The target is the bacterial endolytic peptidoglycan transglycosylase RlpA.

Target sequence: MKRCFLPLLLVSLLAGCAGSNMTGSGTGATERGNATYYAQRYGGRLTASGERLDLSAMTAAHRTLPFGTRVRVTRQDTGRQVTVRINDRGPYGRGRIIDLTPAAARRIGLIQAGVAPVSIEVVGQR

Starting antibody Fv: VH: EVQLVESGGGLVQPGGSLRLSCAASGFTFSDYFMHWVRQAPGKGLEWVAVIAVKNGTTAYADSVKGRFTISADTSKNTAYLQMNSLRAEDTAVYYCARSTSDTPYVFDYWGQGTLVTVSS VL: DIQMTQSPSSLSASVGDRVTITCRASQDIDDELAWYQQKPGKAPKLLIYSADKLQSGVPSRFSGSGSGTDFTLTISSLQPEDFATYYCQQYITQYPTFGQGTKVEIK

This is the structural model for those sequences.
């Protein structure tokens, strides 16, 4: 039961919520919470940015970060890291802050874990 | 208030072409995804095509790939469906529908539909 | 790809009845399921998304439940305006598909 996206419940929250749980702004901003990843059957559908979801790319969903933002995701329990580009919106479940592609999730051992505590840090925008 | 108004349906012979229009109002058109969904008489619903209005990315059901083209004109707040090489099985009421970018495939508003009949 | 099968195909009910409609997906769709209501000659109307989230403006007598492959739409106390055909729709893949519909008729 891997839920990478709960879009409509939180659309009104996004409209009423300009902020995020990020500490700081721009490069160096951080946030802590849980990471999950997309199931394989999501591949190919359009993301919120209008890109097609490529499950082999190093991309992710975040509630509020601008599309194109690059973040370093660090698993708090293992210290493993991956850098991803934000191209989608979500997740909206309590405590979840980022949904990774399976490729990105694999880099931090998230496939077997399913969900893990992470910190994310903004490292740039391309 | 959100409104979607389809037009351009009608009777056409097999192999013919038709262009449907969906005039949108009451929302910022470029922030949404636009879809076509059809319903054959007495039958259920079938998704046809989507366009992400902001960047022009499209996708199609296999049954219409290569024959139908979805497009959008932001200056007119209008989505279009160009239908070529029409077949009898394309006979349906065609609805335009929108979705938010956060849920690109959940259709929160629908037009009233326009009937396309493909018959000799 | 993913088939959506609704049950029953039709039902008759009286005003005030509790109505339950089921939808089964041929593959696991997590909670990526929506419910629509359609009255004759009208466009569909979104009721439920994410399996159990009520769309704004939809009466609270409508509710949804389920995850994975088995989903349920419930109308807790049927009203005269609820006689319609109901469709489920998966949206987990790039090719959304609908159930065949369940017609709710006056008994």
């Amino acid at each position: 039961m891997k839920r990478c996206f709960l879009p409509l419940l939180l659309v009104s929250l996004l409209a009423g919520c300009a902020g995020s749980n990020m500490t700081g702004s721009g490069t160096g901003a951080t946030e802590r919470g849980n990471a999950t990843y997309y199931a394989q059957r999501y591949g190919g559908r359009l993301t919120a940015s209008g890109e097609r979801l490529d499950l082999s790319a190093m991309t992710a969903a975040h509630r509020t970060l601008p599309f194109g933002t690059r973040v370093r995701v660090t698993r708090q329990d293992t210290g493993r890291q991956v850098t991803v580009r934000i191209n989608d919106r979500g997740p909206y479940g309590r405590g979840r802050i980022i949904d990774l592609t399976p490729a990105a999730a694999r880099r931090i051992g998230l496939i077997q874990a399913g969900v893990a505590p992470v910190s994310i840090e903004v490292v740039g925008q391309r | 208030e959100v409104q979607l108004v389809e037009s351009g349906g009608g009777l056409v012979q097999p192999g013919g072409s038709l262009r449907l229009s969906c005039a949108a109002s009451g929302f910022t058109f470029s922030d949404y995804f636009m879809h076509w969904v059809r319903q054959a008489p007495g039958k259920g619903l079938e998704w046809v095509a989507v366009i992400a209005v902001k960047n022009g990315t499209t996708a199609y059901a296999d049954s219409v790939k290569g024959r139908f083209t979805i497009s959008a004109d932001t200056s007119k707040n209008t989505a279009y469906l160009q239908m070529n090489s029409l077949r009898a099985e394309d006979t349906a009421v065609y609805y335009c529908a929108r979705s938010t970018s956060d849920t690109p495939y959940v259709f929160d508003y629908w037009g009233q539909g326009t009937l396309v009949t493909v018959s000799s | 790809d993913i088939q959506m099968t609704q049950s029953p195909s039709s039902l008759s009910a009286s005003v005030g009845d509790r109505v339950t409609i089921t939808c089964r997906a041929s593959q696991d769709i997590d909670d990526e399921l929506a419910w629509y209501q359609q009255k004759p000659g009208k466009a569909p109307k979104l009721l439920i998304y994410s399996a159990d989230k009520l769309q704004s403006g939809v009466p609270s007598r409508f509710s949804g439940s389920g995850s994975g492959t088995d989903f349920t739409l419930t109308i807790s106390s049927l009203q005269p305006e609820d006689f319609a055909t109901y469709y489920c729709q998966q949206y987990i893949t790039q090719y959304p598909t609908f159930g065949q519909g369940t017609k709710v008729e006056i008994k």

Every structure and outcome here comes from computer prediction, with nothing measured at the bench. Numbering is sequential along each chain; H: and L: mark the antibody's heavy and light chains, and unprefixed residues are the target's.

## Design 1

H:Thr57 hydrogen-bonds to the Gly50 backbone, and the L:Tyr91 backbone to Arg45. Is H:Thr57Asp/L:Tyr91Gln predicted to outperform the starting antibody, our first baseline?

No, it underperforms and is dropped. L:Gln91 keeps its backbone bond. H:Asp57 gains Leu46 packing and an Arg52 salt bridge, which may not repay losing the Gly50 bond.

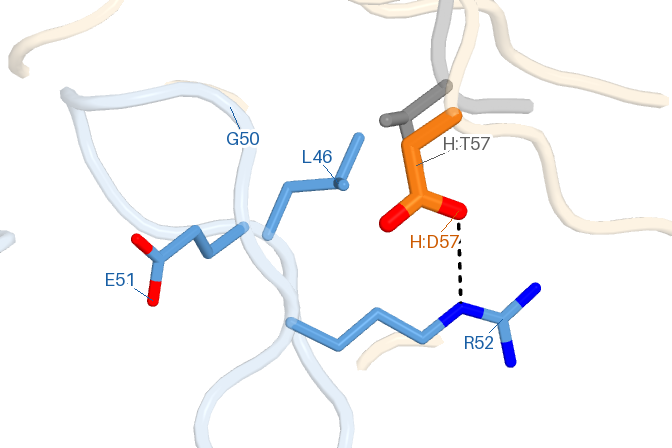
H:Thr57Asp near Gly50 and Arg52, with the old side chain gray, the new one orange and target residues blue. Only one of the repeated predictions is pictured each time, with dashes for its possible hydrogen bonds; the text goes by what most predictions agree on, which may be fewer bonds.

## Design 2

L:Ile29 grazes Arg41, while L:Ile92 packs against Arg41 and Tyr42. Is L:Ile29Gly/L:Ile92Leu expected to bind worse than the baseline?

Yes, worse. L:Leu92 keeps its packing and adds a backbone bond to Arg45, but L:Asp28, L:Asp30 and L:Glu32 each lose a contact. Flexible glycine may loosen their loop.

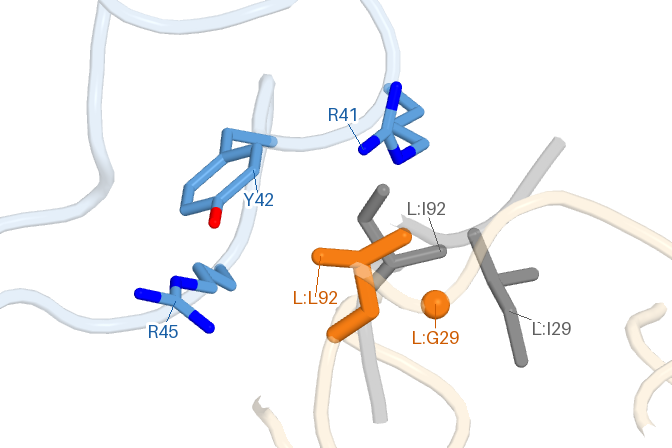
L:Ile29Gly/L:Ile92Leu beside Arg41, Tyr42 and Arg45.

## Design 3

H:Thr103 brushes Phe5, and L:Thr93 rests against Arg41. Does H:Thr103Ile/L:Thr93Lys impair predicted binding?

Yes, severely, and no reliable pose emerges. Lysine beside Arg41 could cause repulsion, though either substitution may be responsible.

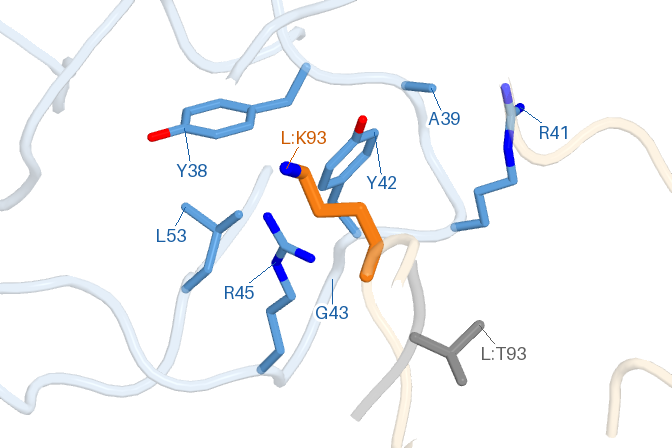
L:Thr93Lys near Arg41 and Arg45, overlaid on the baseline pose.

## Design 4

H:Thr57 bonds to the Gly50 backbone; L:Lys53 has no stable contact. Is predicted binding preserved, improved or reduced following H:Thr57Asn/L:Lys53Thr?

Improved, making this the baseline. H:Asn57 keeps the bond, L:Thr53 stays clear, and L:Asp28 loses its packing and salt bridge with Arg41. These contacts don't explain the gain.

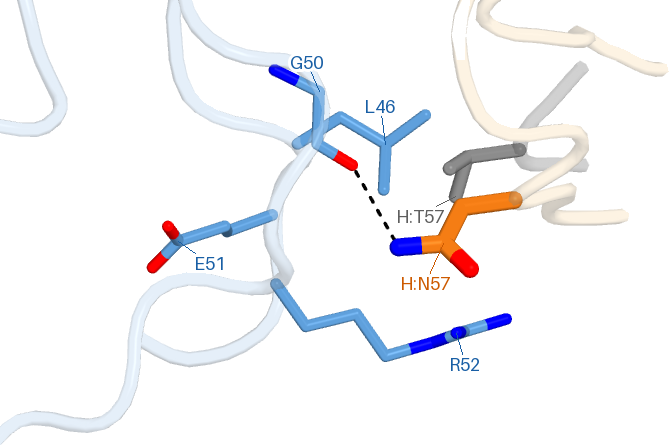
H:Thr57Asn beside Gly50 and Arg52.

## Design 5

H:Asn55 packs on Gly50 and bonds to its backbone; L:Gln94 lies against Gly44 and Arg45. Should H:Asn55Ser/L:Gln94Lys outperform the baseline in the model?

No, it underperforms. Both positions keep their contacts, but H:Tyr105 stops packing on Leu46, possibly weakening a hydrophobic anchor.

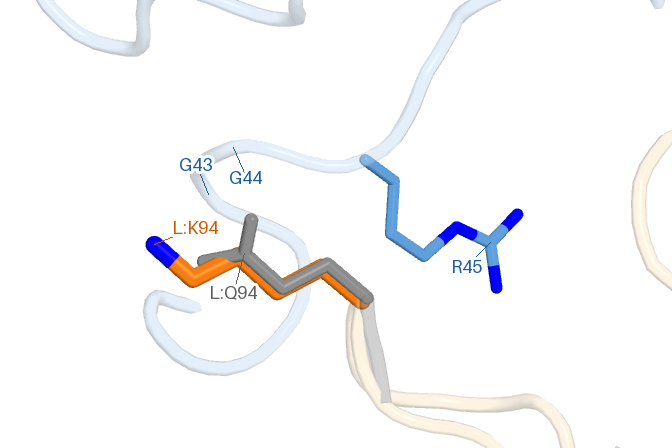
L:Gln94Lys near Gly44 and Arg45, with the baseline binder overlaid on the new pose.

## Design 6

H:Ser99 makes no lasting contact, while L:Gln94 packs on Gly44 and Arg45. Is H:Ser99Ala/L:Gln94Lys predicted to bind worse?

No, it's better and becomes the baseline. Contacts at both positions are unchanged, leaving the gain unexplained. Since L:Lys94 appears in both designs, H:Asn55Ser is the likelier culprit in design 5.

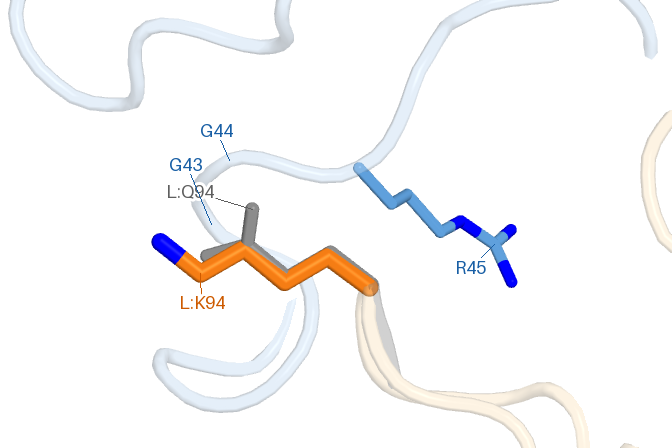
L:Gln94Lys beside Gly44 and Arg45.

## Design 7

H:Phe33 covers Leu46, Ala48 and Gly50. H:Tyr105 packs on Arg45 and Leu46 and bonds to the Leu46 backbone. Does H:Phe33Trp/H:Tyr105Trp impair modelled binding?

Yes, greatly, with no dependable pose. Two larger rings may overcrowd the space around Leu46.

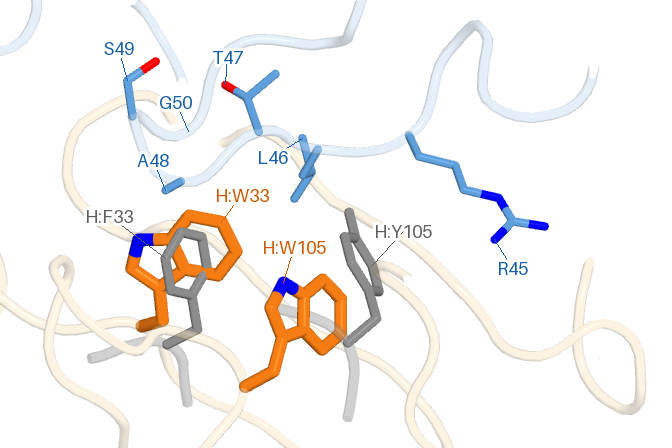
H:Phe33Trp/H:Tyr105Trp around Arg45, Leu46 and Ala48.

## Design 8

H:Thr103, H:Phe107 and L:Tyr95 have no steady hold on the target. Does H:Thr103Arg/H:Phe107Leu/L:Tyr95His preserve, improve or reduce predicted binding?

It improves it, and all three carry forward. H:Arg103 now packs on Tyr92, the other two remain out of contact, and H:Ser101 loses its Ala48 packing. Arginine suits aromatic rings and may extend the interface, though its effect isn't isolated.

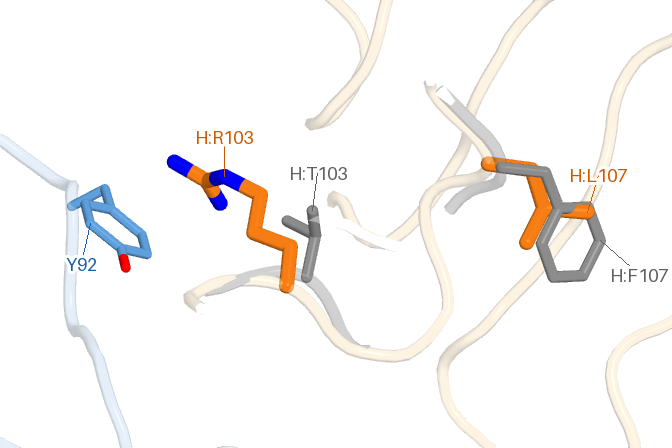
H:Thr103Arg/H:Phe107Leu shown with Tyr92.

## Design 9

H:Phe33 spans Leu46, Ala48 and Gly50, H:Ala52 skims Leu46 and Gly50, and L:Ile92 packs on Arg41 and Tyr42. Is H:Phe33Val/H:Ala52Ser/L:Ile92Val expected to beat the baseline?

No, it falls short. H:Ser52 and L:Val92 retain their contacts, and H:Asn57 adds Arg52 packing. H:Val33 loses touch, probably being too short to replace the ring.

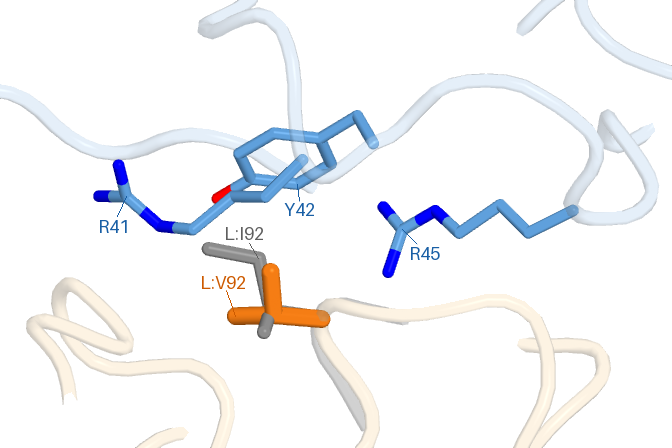
L:Ile92Val beside Arg41 and Tyr42.

## Design 10

H:Phe33 packs on Leu46, Ala48 and Gly50, H:Asp102 forms a salt bridge with Arg89, and L:Thr93 grazes Arg41 and Arg45. Is H:Phe33Ile/H:Asp102Gly/L:Thr93Asp worse in predicted binding?

Yes, worse. All three new residues touch only lightly, and H:Asn55 loses its Gly50 packing. New contacts from H:Ala52, H:Pro104 and L:Ile92 apparently cannot replace the ring and salt bridge.

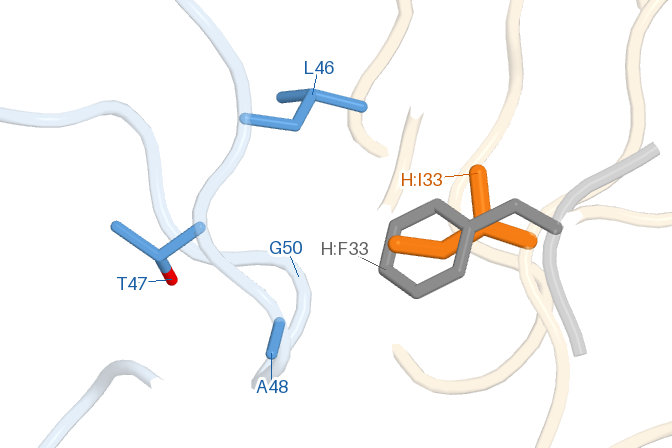
H:Phe33Ile near Leu46, Ala48 and Gly50.

## Design 11

H:Phe33 lies across Leu46, Ala48 and Gly50, and the L:Asp28 backbone bonds to Arg41. Is H:Phe33Asp/L:Asp28Ser predicted to impair binding?

Yes, sharply, and the pose becomes uncertain. Serine could still make a backbone bond, so placing a charge against a nonpolar patch is the likelier problem.

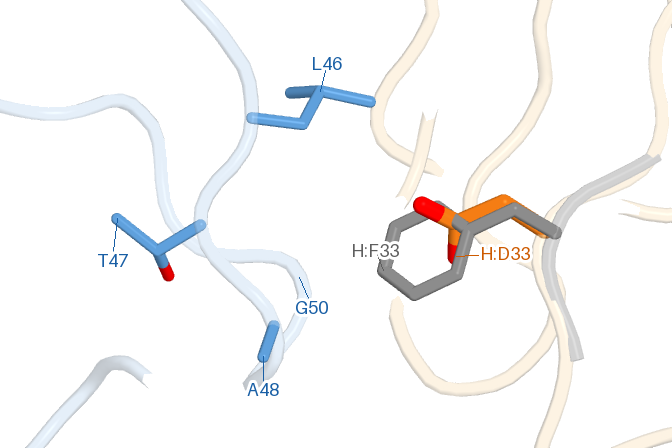
H:Phe33Asp near Leu46 and Ala48, overlaid on the baseline pose.

## Design 12

H:Asn57 bonds to the Gly50 backbone, while H:Pro104 skims Leu46, Thr47 and Ala48. Is computed binding preserved, improved or reduced after H:Asn57Gln/H:Pro104Tyr?

Greatly reduced. H:Gln57 trades the bond for Leu46 and Gly50 packing, and H:Tyr104 packs on Ala48 and Arg89. H:Val50 loses Leu46 and L:Asp30 its Tyr42 bond, suggesting that the larger residues shift the fit.

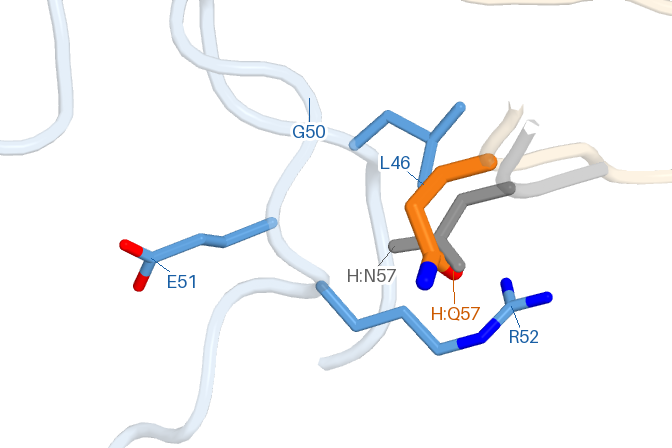
H:Asn57Gln near Leu46 and Gly50.

## Design 13

L:Asp30 hydrogen-bonds to Tyr42, and L:Thr93 brushes Arg41 and Arg45. Does L:Asp30Glu/L:Thr93Ser outperform the baseline in the prediction?

No, they perform alike, so the baseline stays. L:Glu30 keeps the bond and adds Tyr42 packing, while L:Ser93 remains peripheral. Both substitutions conserve the chemistry, which probably explains the tolerance.

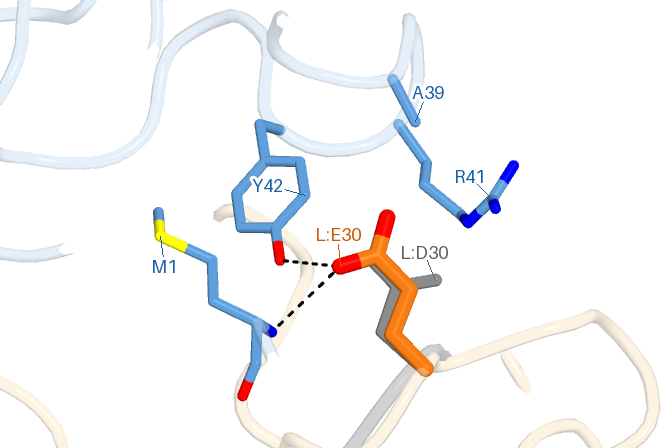
L:Asp30Glu beside Arg41 and Tyr42.

## Design 14

H:Asn57 bonds to the Gly50 backbone, and L:Ile92 sits against Arg41 and Tyr42. Is H:Asn57Phe/L:Ile92Val modelled to bind worse?

Yes, much worse. L:Val92 keeps its packing and adds a backbone bond to Arg45. H:Phe57 packs on Gly50 and Glu51, but its ring cannot supply the hydrogen bond, a loss shared with designs 1 and 12.

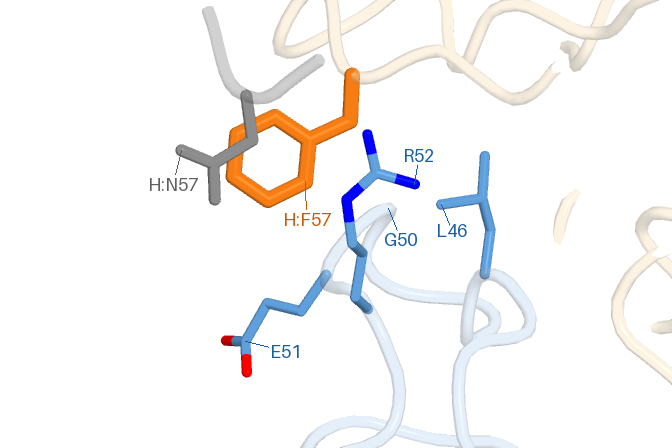
H:Asn57Phe near Gly50 and Glu51.

## Design 15

H:Ser101 grazes Ala48, H:Tyr105 holds Arg45 and Leu46, and the L:Tyr91 backbone bonds to Arg45. Does H:Ser101Asp/H:Tyr105Ala/L:Tyr91Leu impair predicted binding?

Yes, heavily. H:Asp101 touches only lightly and L:Leu91 keeps the bond, but H:Ala105 loses contact. H:Val50 also releases Leu46, and L:Glu32 both Tyr42 and Arg45, suggesting that the tyrosine supports neighboring contacts.

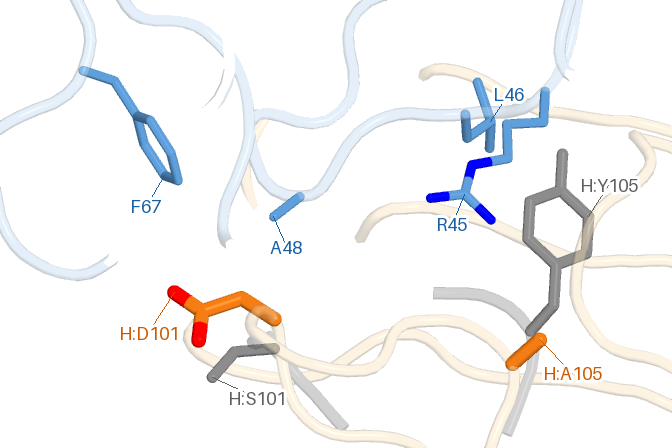
H:Ser101Asp/H:Tyr105Ala near Arg45, Leu46 and Ala48.

## Design 16

H:Val50 packs on Leu46, H:Asn55 packs on and bonds to Gly50, and L:Lys94 meets Gly44 and Arg45. Is expected binding preserved, improved or reduced by H:Val50Tyr/H:Asn55Met/L:Lys94Arg?

Greatly reduced, with no trustworthy pose. Tyrosine may crowd Leu46, and methionine lacks asparagine's hydrogen-bonding amide, but the effects cannot be separated.

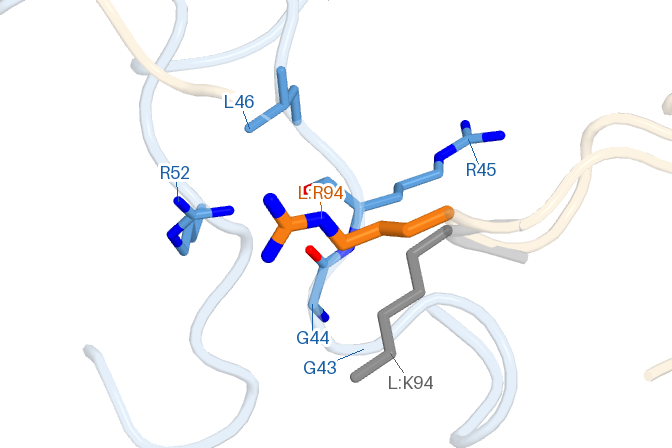
L:Lys94Arg near Gly44 and Arg45, overlaid on the baseline pose.

## Design 17

H:Asn55 engages Gly50, while H:Tyr105 packs on Arg45 and Leu46 and bonds to the Leu46 backbone. Is H:Asn55Ser/H:Tyr105Lys predicted to outperform the baseline?

No, it falls far behind, and its pose is unresolved. Lysine removes the ring and could repel Arg45, while H:Asn55Ser was already suspect.

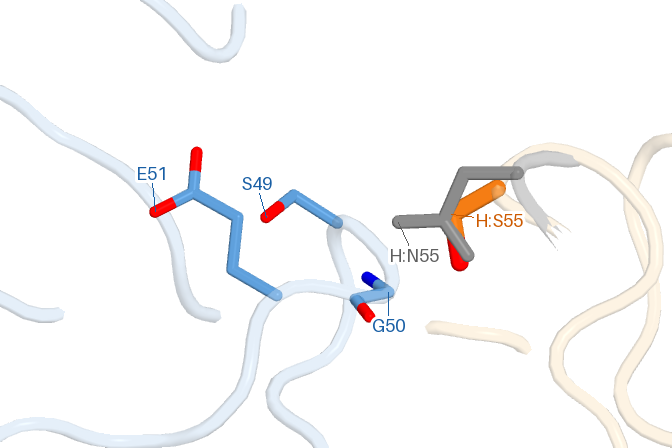
H:Asn55Ser near Ser49 and Gly50, overlaid on the baseline pose.

## What the predictions favor

Design 8 is the overall best, with a confidently modelled interface and far better predicted binding than the start. It carries H:Thr57Asn/H:Ser99Ala/H:Thr103Arg/H:Phe107Leu/L:Lys53Thr/L:Gln94Lys/L:Tyr95His.

Final sequence: VH: EVQLVESGGGLVQPGGSLRLSCAASGFTFSDYFMHWVRQAPGKGLEWVAVIAVKNGNTAYADSVKGRFTISADTSKNTAYLQMNSLRAEDTAVYYCARATSDRPYVLDYWGQGTLVTVSS VL: DIQMTQSPSSLSASVGDRVTITCRASQDIDDELAWYQQKPGKAPKLLIYSADTLQSGVPSRFSGSGSGTDFTLTISSLQPEDFATYYCQQYITKHPTFGQGTKVEIK

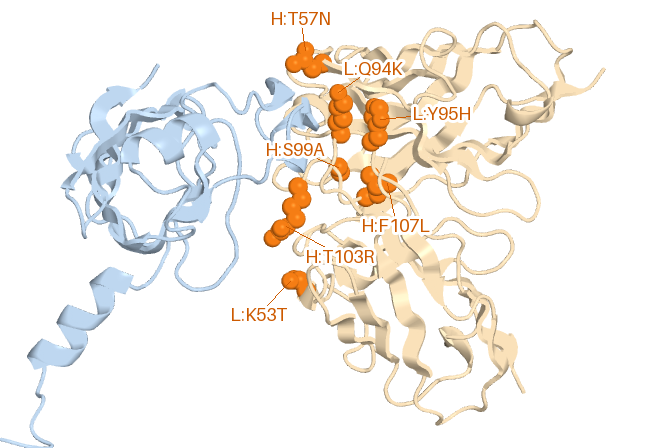
The final complex, with the target pale blue, the binder pale orange and substituted side chains as orange spheres.

Substitutions always came in groups, so single-position lessons are inferences. The predictions favor surrounding Leu46 with the rings of H:Phe33 and H:Tyr105 and the compact H:Val50. The Gly50 backbone suits short hydrogen-bonding side chains, best represented by H:Asn55 and H:Asn57.

Acids suit the target's arginines and Tyr42: H:Asp102 pairs with Arg89, L:Glu32 with Arg45, and either aspartate or glutamate at L:30 bonds to Tyr42. Aliphatic L:Ile92 and long-chained L:Lys94 pack along the stretch from Arg41 to Arg45, while H:Arg103 reaches Tyr92. H:Thr58, L:Asp28 and L:Tyr91 contribute backbone bonds.

The predictions argue against shrinking, enlarging or charging the residues around Leu46, giving up the Gly50 bonds for extra packing, and probably placing glycine at L:29 or lysine at L:93.